# Side-chain requirements of an antibody Fv against a MerR-type helix-turn-helix protein

The starting design was an antibody Fv modelled against a largely helical surface of an HTH merR-type domain-containing protein from unclassified Planctomycetaceae. All structures and shifts in binding were predicted by computation, and none was confirmed by measurement.

Target sequence: MPQEPLLTTEQLAEALKIPETLIRSFRDQGLLPPVAASPEADSSEPRYMRSEVVRSLRQHPEAMDAIRQAMRQS

Starting design: VH: EVQLQQSGPELVKPGASVKISCKTSGYTFTNNIIYWVKQSLGKSLEWIGGNDPAFGITTYKQFFKGKATLTVDKSSSTAYMELRSLTSEDSAVYYCAREGNILLSPFAFWGQGTSVTVSS VL: DIVMTQSQKFMSTSVGDRVSVTCKSSQNIGDGLAWYQQKPGQSPKALIYSASYRHSGVPDHFTGSGSGTDFTLTISNVQSADLAEYFCQQYLTTSYTFGGGTKLEIK

A model of the two together, with the target as the first chain:
Amino acid sequence: MPQEPLLTTEQLAEALKIPETLIRSFRDQGLLPPVAASPEADSSEPRYMRSEVVRSLRQHPEAMDAIRQAMRQS
Amino acid sequence: EVQLQQSGPELVKPGASVKISCKTSGYTFTNNIIYWVKQSLGKSLEWIGGNDPAFGITTYKQFFKGKATLTVDKSSSTAYMELRSLTSEDSAVYYCAREGNILLSPFAFWGQGTSVTVSS
Amino acid sequence: DIVMTQSQKFMSTSVGDRVSVTCKSSQNIGDGLAWYQQKPGQSPKALIYSASYRHSGVPDHFTGSGSGTDFTLTISNVQSADLAEYFCQQYLTTSYTFGGGTKLEIK
Repeated sequence: MPQEPLLTTEQLAEALKIPETLIRSFRDQGLLPPVAASPEADSSEPRYMRSEVVRSLRQHPEAMDAIRQAMRQS
Repeated sequence: EVQLQQSGPELVKPGASVKISCKTSGYTFTNNIIYWVKQSLGKSLEWIGGNDPAFGITTYKQFFKGKATLTVDKSSSTAYMELRSLTSEDSAVYYCAREGNILLSPFAFWGQGTSVTVSS
Repeated sequence: DIVMTQSQKFMSTSVGDRVSVTCKSSQNIGDGLAWYQQKPGQSPKALIYSASYRHSGVPDHFTGSGSGTDFTLTISNVQSADLAEYFCQQYLTTSYTFGGGTKLEIK
């Protein structure tokens, strides 16, 4: 049974096609879902499920506005 | 240019199965999700499910679980949908569609459609 | 599932007119709404994303508006090439649903 992989902020930026700096900004603003815990993961590097990040960001108009701006200037 | 080229029309008998292909070009196959959509004659569009080829994840609308099987072949950049135990209610045009961006535009590019006709 | 309702199944118009296609969702979807155009015998074509943003190559006489539950696609100065069926679609959730469609015809 396939499971959604846990992604670092760098991998999340690649998967969503938005800048990593914007991902970090969302994290700092509390717009990302709670980090996933893993016994094998480095506790200093948060991990995320892409599907939960997408759902969270879509519920925040300010995040979606920032994403649209970033994609227009790239 | 992004292109999604679907296999040709199918005329099949009830109880049979059919496998529709969607060959993609113009982008890196693993970068985007491929979705499948059903359109019955004179009716709206129904999302069936999708494949995320980067992670090997397949999702289905609940109604289509057990009816549709979605697979991908990365080496040929092709997505497939198999429909089984066909009845007349499965007669429709089936589309593959690619997301533009999962956050912004889920059905940005569409294949030309594949007509499936189930008749006795 | 989020139900998308297009109350007008058919609309008749003339070249040069202004028409509005409406779409209502059963719950607040913010701006997570897309519009598609399907000409007879063709596949759907993406017109609008995020309720009001045109896809590349879409003429500017197509205007999307609304948020929350009530959305409108406005076609100003209707042209013969605009004769098609128009569908709305929500994507607040990944359980995507479409409206029933509105067929635009010329008298």

Numbering runs sequentially along each chain, and residues without a heavy-chain or light-chain label belong to the target.

In CDR-H3, heavy-chain Leu103 lay on a hydrophobic patch formed by target Leu16, Val54, Leu57, Met64 and Ile67, flanked by heavy-chain Ile102 on Val54 and heavy-chain Leu104 on Met71. CDR-H2 covered the target's N-terminal loop and paired heavy-chain Asp52 with Arg50. Light-chain Tyr91 and Leu92 rested against target Arg58, while light-chain Asp31, Ser50 and Tyr53 gathered around target Arg68. This design was the first reference, meaning the best design so far, from which each mutant was made and against which it was judged.

## 1. Heavy-chain I57K and I102M

The predicted outcome of heavy-chain I57K with I102M was a loss of binding. Heavy-chain Ile57 had lain against Glu4 and Pro5, and heavy-chain Ile102 against Val54. A lysine near Glu4 might have seemed attractive, but the mutant could not be placed reliably. Exchanging branched side chains for flexible ones may have loosened the fit.

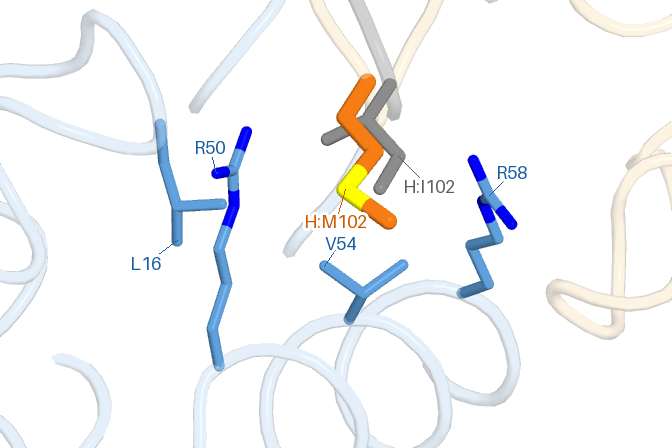
Heavy-chain I102M, with the old side chain in gray, the new in orange, and target Leu16, Arg50, Val54 and Arg58 in blue. Here and below, any dashes link polar atoms that lie close in one sampled model; the discussion ignores those that don't recur across predictions.

## 2. Heavy-chain F55P and L103I, light-chain L92I and Y96L

For heavy-chain F55P and L103I with light-chain L92I and Y96L, the computed verdict was strongly destabilizing for binding. The changes altered residues that had covered Pro5 and Leu7, the hydrophobic patch and Arg58; only light-chain Tyr96 had lacked a steady contact. No dependable pose emerged, and the loss could not be assigned to any one change.

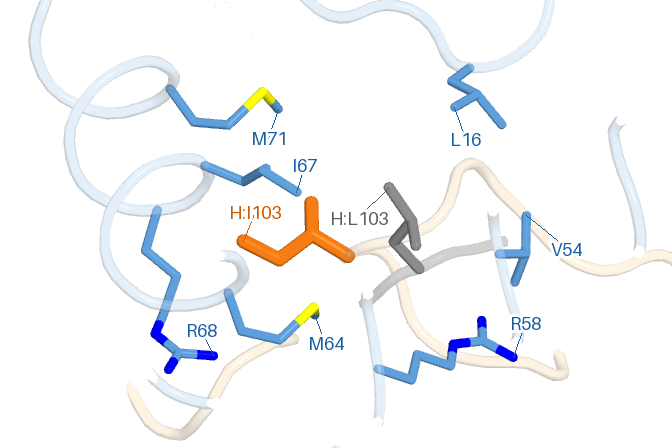
Heavy-chain L103I among target Leu16, Val54, Met64 and Ile67.

## 3. Heavy-chain F55L and N101R

The interaction made by the heavy-chain F55L and N101R mutant was predicted to lose strength against the reference. Heavy-chain Phe55 had covered Pro5 and Leu7, and heavy-chain Asn101 had hydrogen-bonded to the Leu16 backbone. The new arrangement was uncertain, but leucine lacks a flat face to lay on proline, and arginine may have been too long for that bond.

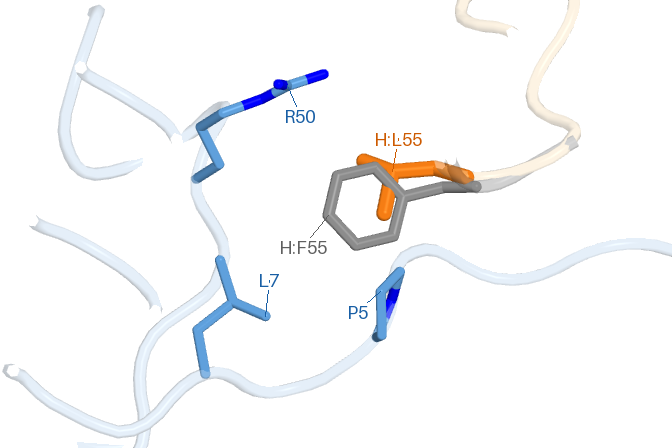
Heavy-chain F55L, laid onto the reference pose, with target Pro5, Leu7 and Arg50.

## 4. Heavy-chain N31H, I33L and L104Y, light-chain T93I

Heavy-chain N31H, I33L and L104Y were evaluated with light-chain T93I, and the prediction was unfavorable. Heavy-chain Asn31 had made a backbone hydrogen bond to Lys17, while heavy-chain Ile33 and light-chain Thr93 had only grazed the target. Tyrosine may have been too bulky where heavy-chain Leu104 had met Met71, although no trustworthy pose was available to show it.

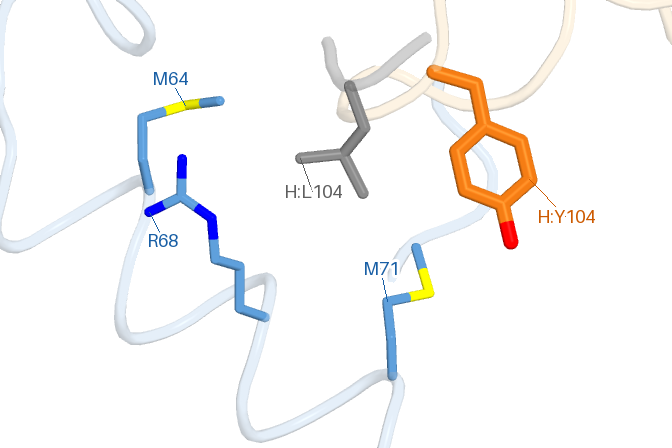
Heavy-chain L104Y beside target Met64, Arg68 and Met71.

## 5. Heavy-chain G56L and L103D

The heavy-chain G56L and L103D mutant showed poorer predicted binding. Heavy-chain Gly56 had made no lasting contact, whereas heavy-chain Leu103 had occupied the hydrophobic patch. Burying a carboxylate among nonpolar groups is costly, which offered a plausible explanation, though the mutant's placement remained unresolved.

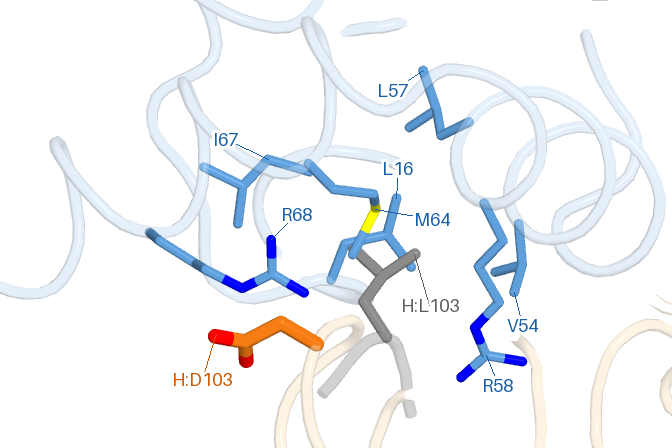
Heavy-chain L103D among target Leu16, Val54, Leu57, Met64 and Ile67.

## 6. Light-chain G30N and G32N

The predicted outcome of light-chain G30N with G32N was a gain in binding. Neither CDR-L1 glycine had engaged the target steadily. Light-chain Asn30 now hydrogen-bonded to the backbone of Arg58 and Gln59 and leaned on Pro61, while light-chain Asn32 lay against Arg58 and bonded to its backbone. Short amides probably suited the backbone groups exposed near this helix end.

Elsewhere, heavy-chain Ile102 gained contact with Leu16 and heavy-chain Leu104 with Arg68, although heavy-chain Leu103 lost Met64 and light-chain Asp31 approached the like-charged Asp65. This mutant became the reference.

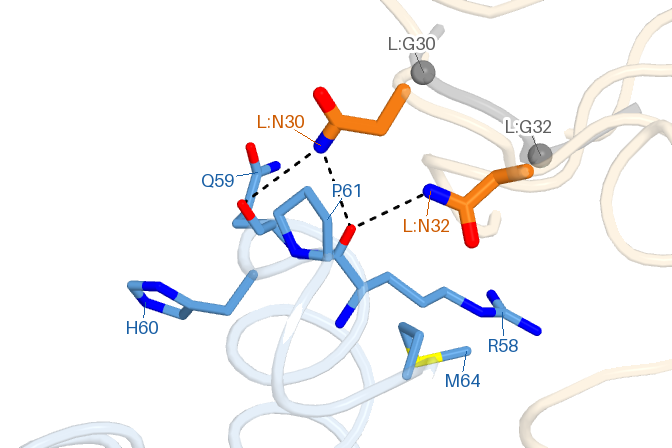
Light-chain G30N and G32N with target Arg58, Gln59 and Pro61.

## 7. Heavy-chain F55Y, light-chain N32D

For heavy-chain F55Y with light-chain N32D, the computed verdict was destabilizing for binding. The tyrosine kept Pro5 but gave up Leu7 and Arg50, and the aspartate lost the bond to the Arg58 backbone. Hydrogen bonds from the binder's backbone to Lys17 and Arg58 also disappeared. Unlike asparagine, a charged aspartate side chain cannot donate a hydrogen bond, which may have contributed.

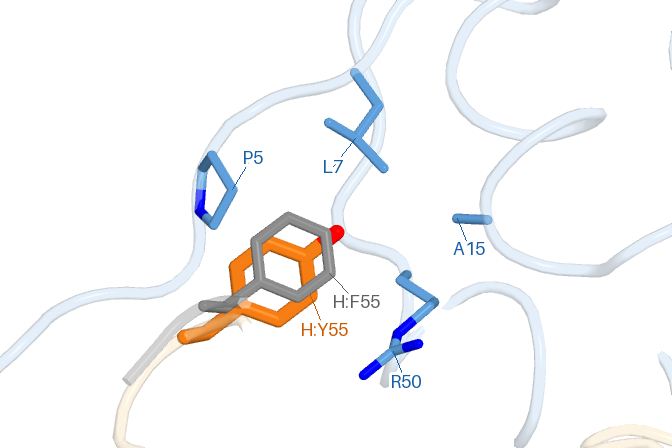
Heavy-chain F55Y near target Pro5, Leu7, Ala15 and Arg50.

## 8. Light-chain N30G and L92K

With light-chain N30G and L92K, the modelled interaction lost a great deal of strength. The reversion removed the amide that had bonded to the target backbone, and lysine put a positive charge where leucine had lain against Arg58 and Gln59. Repulsion from Arg58 may have compounded the lost bonding, but no reliable pose was obtained.

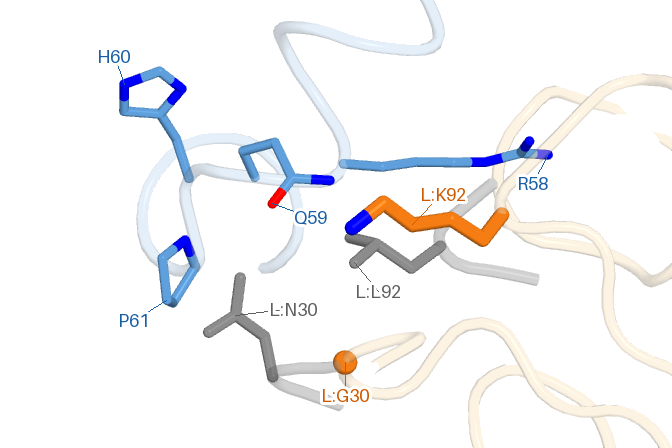
Light-chain N30G and L92K with target Arg58, Gln59, His60 and Pro61.

## 9. Heavy-chain G56L and I57V, light-chain Y49K and L92V

Heavy-chain G56L and I57V were assessed with light-chain Y49K and L92V, and the predicted effect was unfavorable. Neither the new leucine nor the framework lysine found a steady partner. Heavy-chain Val57 only brushed Glu4 and Pro5, as light-chain Val92 did Arg58 and Gln59, suggesting that the shorter side chains had thinned the packing in this combination.

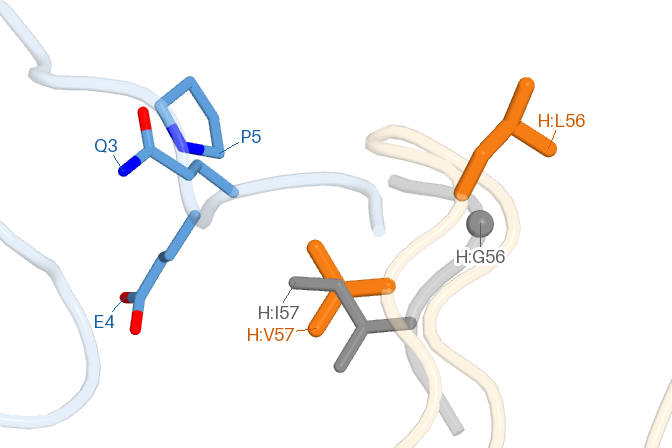
Heavy-chain I57V and G56L beside target Gln3, Glu4 and Pro5.

## 10. Heavy-chain L103M, light-chain L92Q

The mutant carrying heavy-chain L103M and light-chain L92Q showed poorer computed binding. Methionine stayed on the hydrophobic patch and reached Met64, but lost Leu16 and the backbone hydrogen bond to Arg58. Glutamine scarcely met Arg58 and Gln59, and heavy-chain Ile102 parted from Arg50. Leucine's shape seemed preferable at one or both sites.

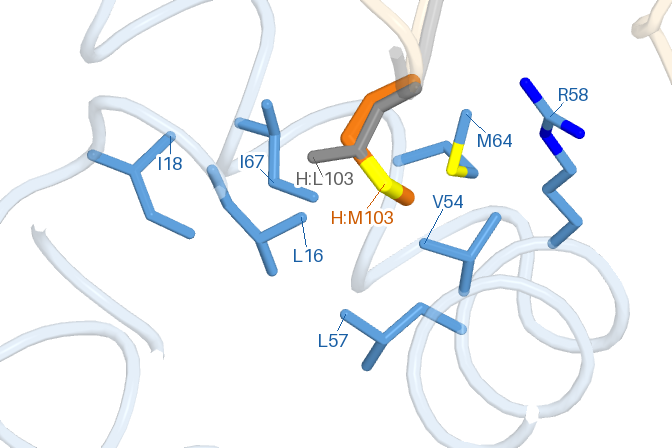
Heavy-chain L103M among target Leu16, Val54, Leu57, Arg58, Met64 and Ile67.

## 11. Heavy-chain F55Y and E99D

The predicted outcome of heavy-chain F55Y with E99D was a gain in binding. The tyrosine covered Pro5 and Leu7 but no longer Arg50, and heavy-chain position 99, in CDR-H3, made no steady target contact before or after. The contacts did not explain the gain. The result did, however, point to light-chain N32D as the likelier liability in mutant 7. Both changes entered the reference.

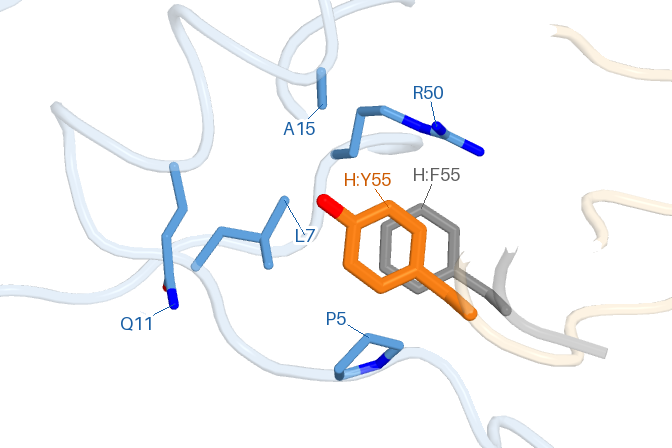
Heavy-chain F55Y with target Pro5, Leu7, Gln11 and Arg50.

## 12. Heavy-chain D52N, light-chain Y91A

Heavy-chain D52N with light-chain Y91A was computed to destabilize binding. The neutral asparagine gave up the salt bridge with Arg50, a plausible source of the loss. Alanine kept the backbone hydrogen bond to Arg58 without the ring's packing, and light-chain Tyr96 gained a bond to that arginine. Heavy-chain Ile102 also left Val54, and light-chain Asn30 released the Arg58 backbone.

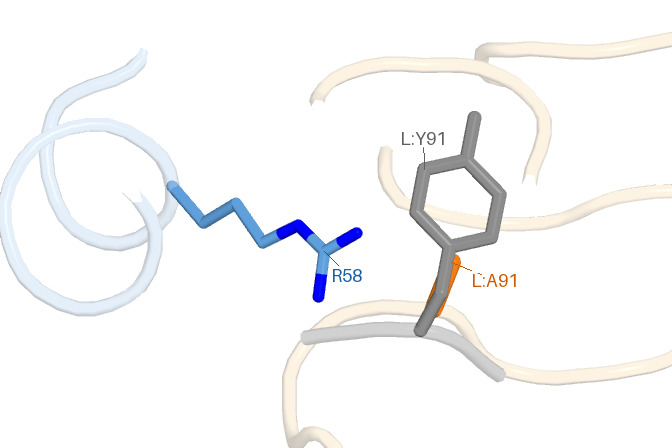
Light-chain Y91A beside target Arg58.

## 13. Heavy-chain I33D and I57V, light-chain Y91A and T94D

With heavy-chain I33D and I57V and light-chain Y91A and T94D, the interaction was predicted to gain strength over the reference. Heavy-chain Asp33, in CDR-H1, formed a salt bridge with Arg50, which isoleucine had hardly reached. Light-chain Ala91 kept its backbone bond to Arg58, and light-chain Tyr96 now both bonded to and lay against that residue. Light-chain Asp94 remained marginal, heavy-chain Val57 held only Glu4, and heavy-chain Ile102 lost its packing on Leu16, Arg50 and Val54.

Since mutant 12 shared the alanine but removed a charge partner of Arg50, the contrast suggested that pairing this arginine mattered, though no change was isolated. All four were carried into the reference.

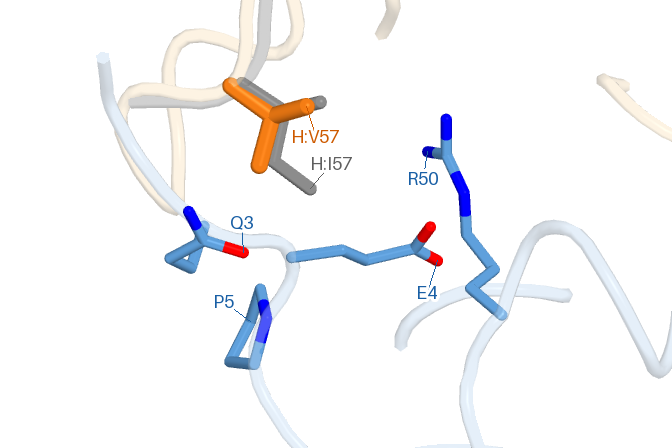
Heavy-chain I57V with target Gln3, Glu4, Pro5 and Arg50.

## 14. Heavy-chain L104D, light-chain Y53T

Heavy-chain L104D was evaluated with light-chain Y53T, and the prediction was strongly unfavorable. The leucine had rested on Arg68 and Met71, and the CDR-L2 tyrosine had both flanked and hydrogen-bonded to Arg68. The mutant had no well-defined pose, but an added negative charge apparently could not replace these larger side chains.

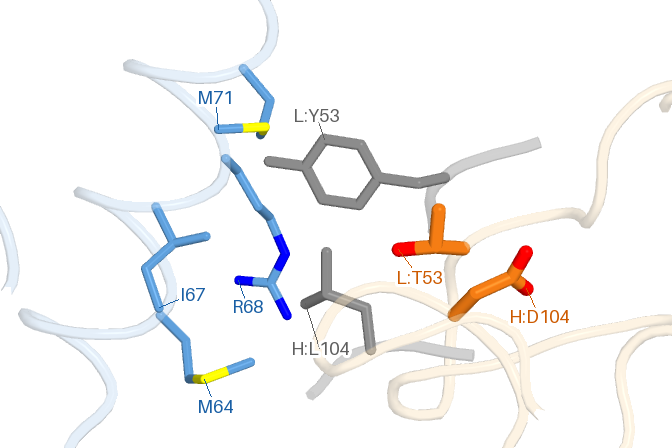
Heavy-chain L104D and light-chain Y53T with target Met64, Ile67, Arg68 and Met71.

## 15. Heavy-chain G56N, light-chain L92M

The mutant combining heavy-chain G56N and light-chain L92M showed essentially unchanged predicted binding. Asparagine found no steady partner where glycine had skimmed Pro2. Methionine retained Gln59 but not Arg58, perhaps offset by light-chain Asn30 regaining its bond to the Arg58 backbone. Neither change was kept.

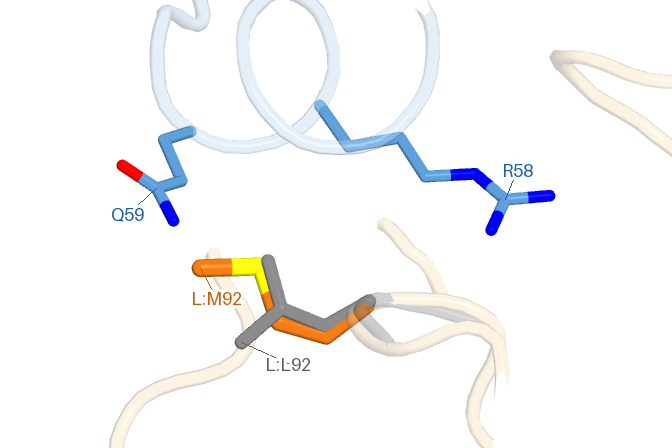
Light-chain L92M beside target Arg58 and Gln59.

## The final design and what the target favored

Mutant 13 was the best design overall, with far better predicted binding than the start and a confidently modelled interface. It carried heavy-chain I33D, F55Y, I57V and E99D, and light-chain G30N, G32N, Y91A and T94D.

Final design: VH: EVQLQQSGPELVKPGASVKISCKTSGYTFTNNDIYWVKQSLGKSLEWIGGNDPAYGVTTYKQFFKGKATLTVDKSSSTAYMELRSLTSEDSAVYYCARDGNILLSPFAFWGQGTSVTVSS VL: DIVMTQSQKFMSTSVGDRVSVTCKSSQNINDNLAWYQQKPGQSPKALIYSASYRHSGVPDHFTGSGSGTDFTLTISNVQSADLAEYFCQQALTDSYTFGGGTKLEIK

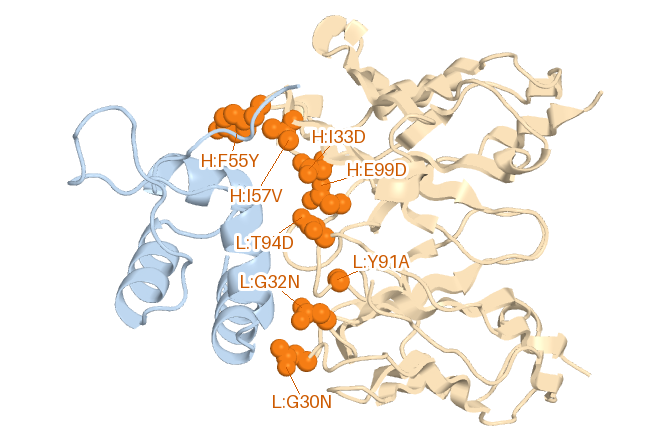
The final complex, with the target in pale blue, the binder in pale orange and side chains that differ from the start as orange spheres.

Because every mutant combined changes, preferences at single positions remained inferences. On the heavy chain, the predictions favored leucines at 103 and 104 for the hydrophobic patch and Met71, aspartates at 33 and 52 for Arg50, an aromatic ring at 55 for Pro5 and Leu7, and asparagine at 101 for the Leu16 backbone. On the light chain, they favored asparagines at 30 and 32 for the backbone around Arg58, leucine or methionine at 92, and aspartate at 31, serine at 50 and tyrosine at 53 around Arg68. Light-chain position 91 could be small in a design where light-chain Tyr96 covered Arg58.

The predictions went against combinations that put charge at heavy-chain 103 or 104, neutralized heavy-chain Asp52, removed the ring at heavy-chain 55 or light-chain 53, replaced light-chain Asn30 or Asn32, or made light-chain 92 polar or β-branched. Overall, they favored a nonpolar CDR-H3 tip surrounded by short amides for the target's exposed backbone and by acidic and aromatic partners for its arginines.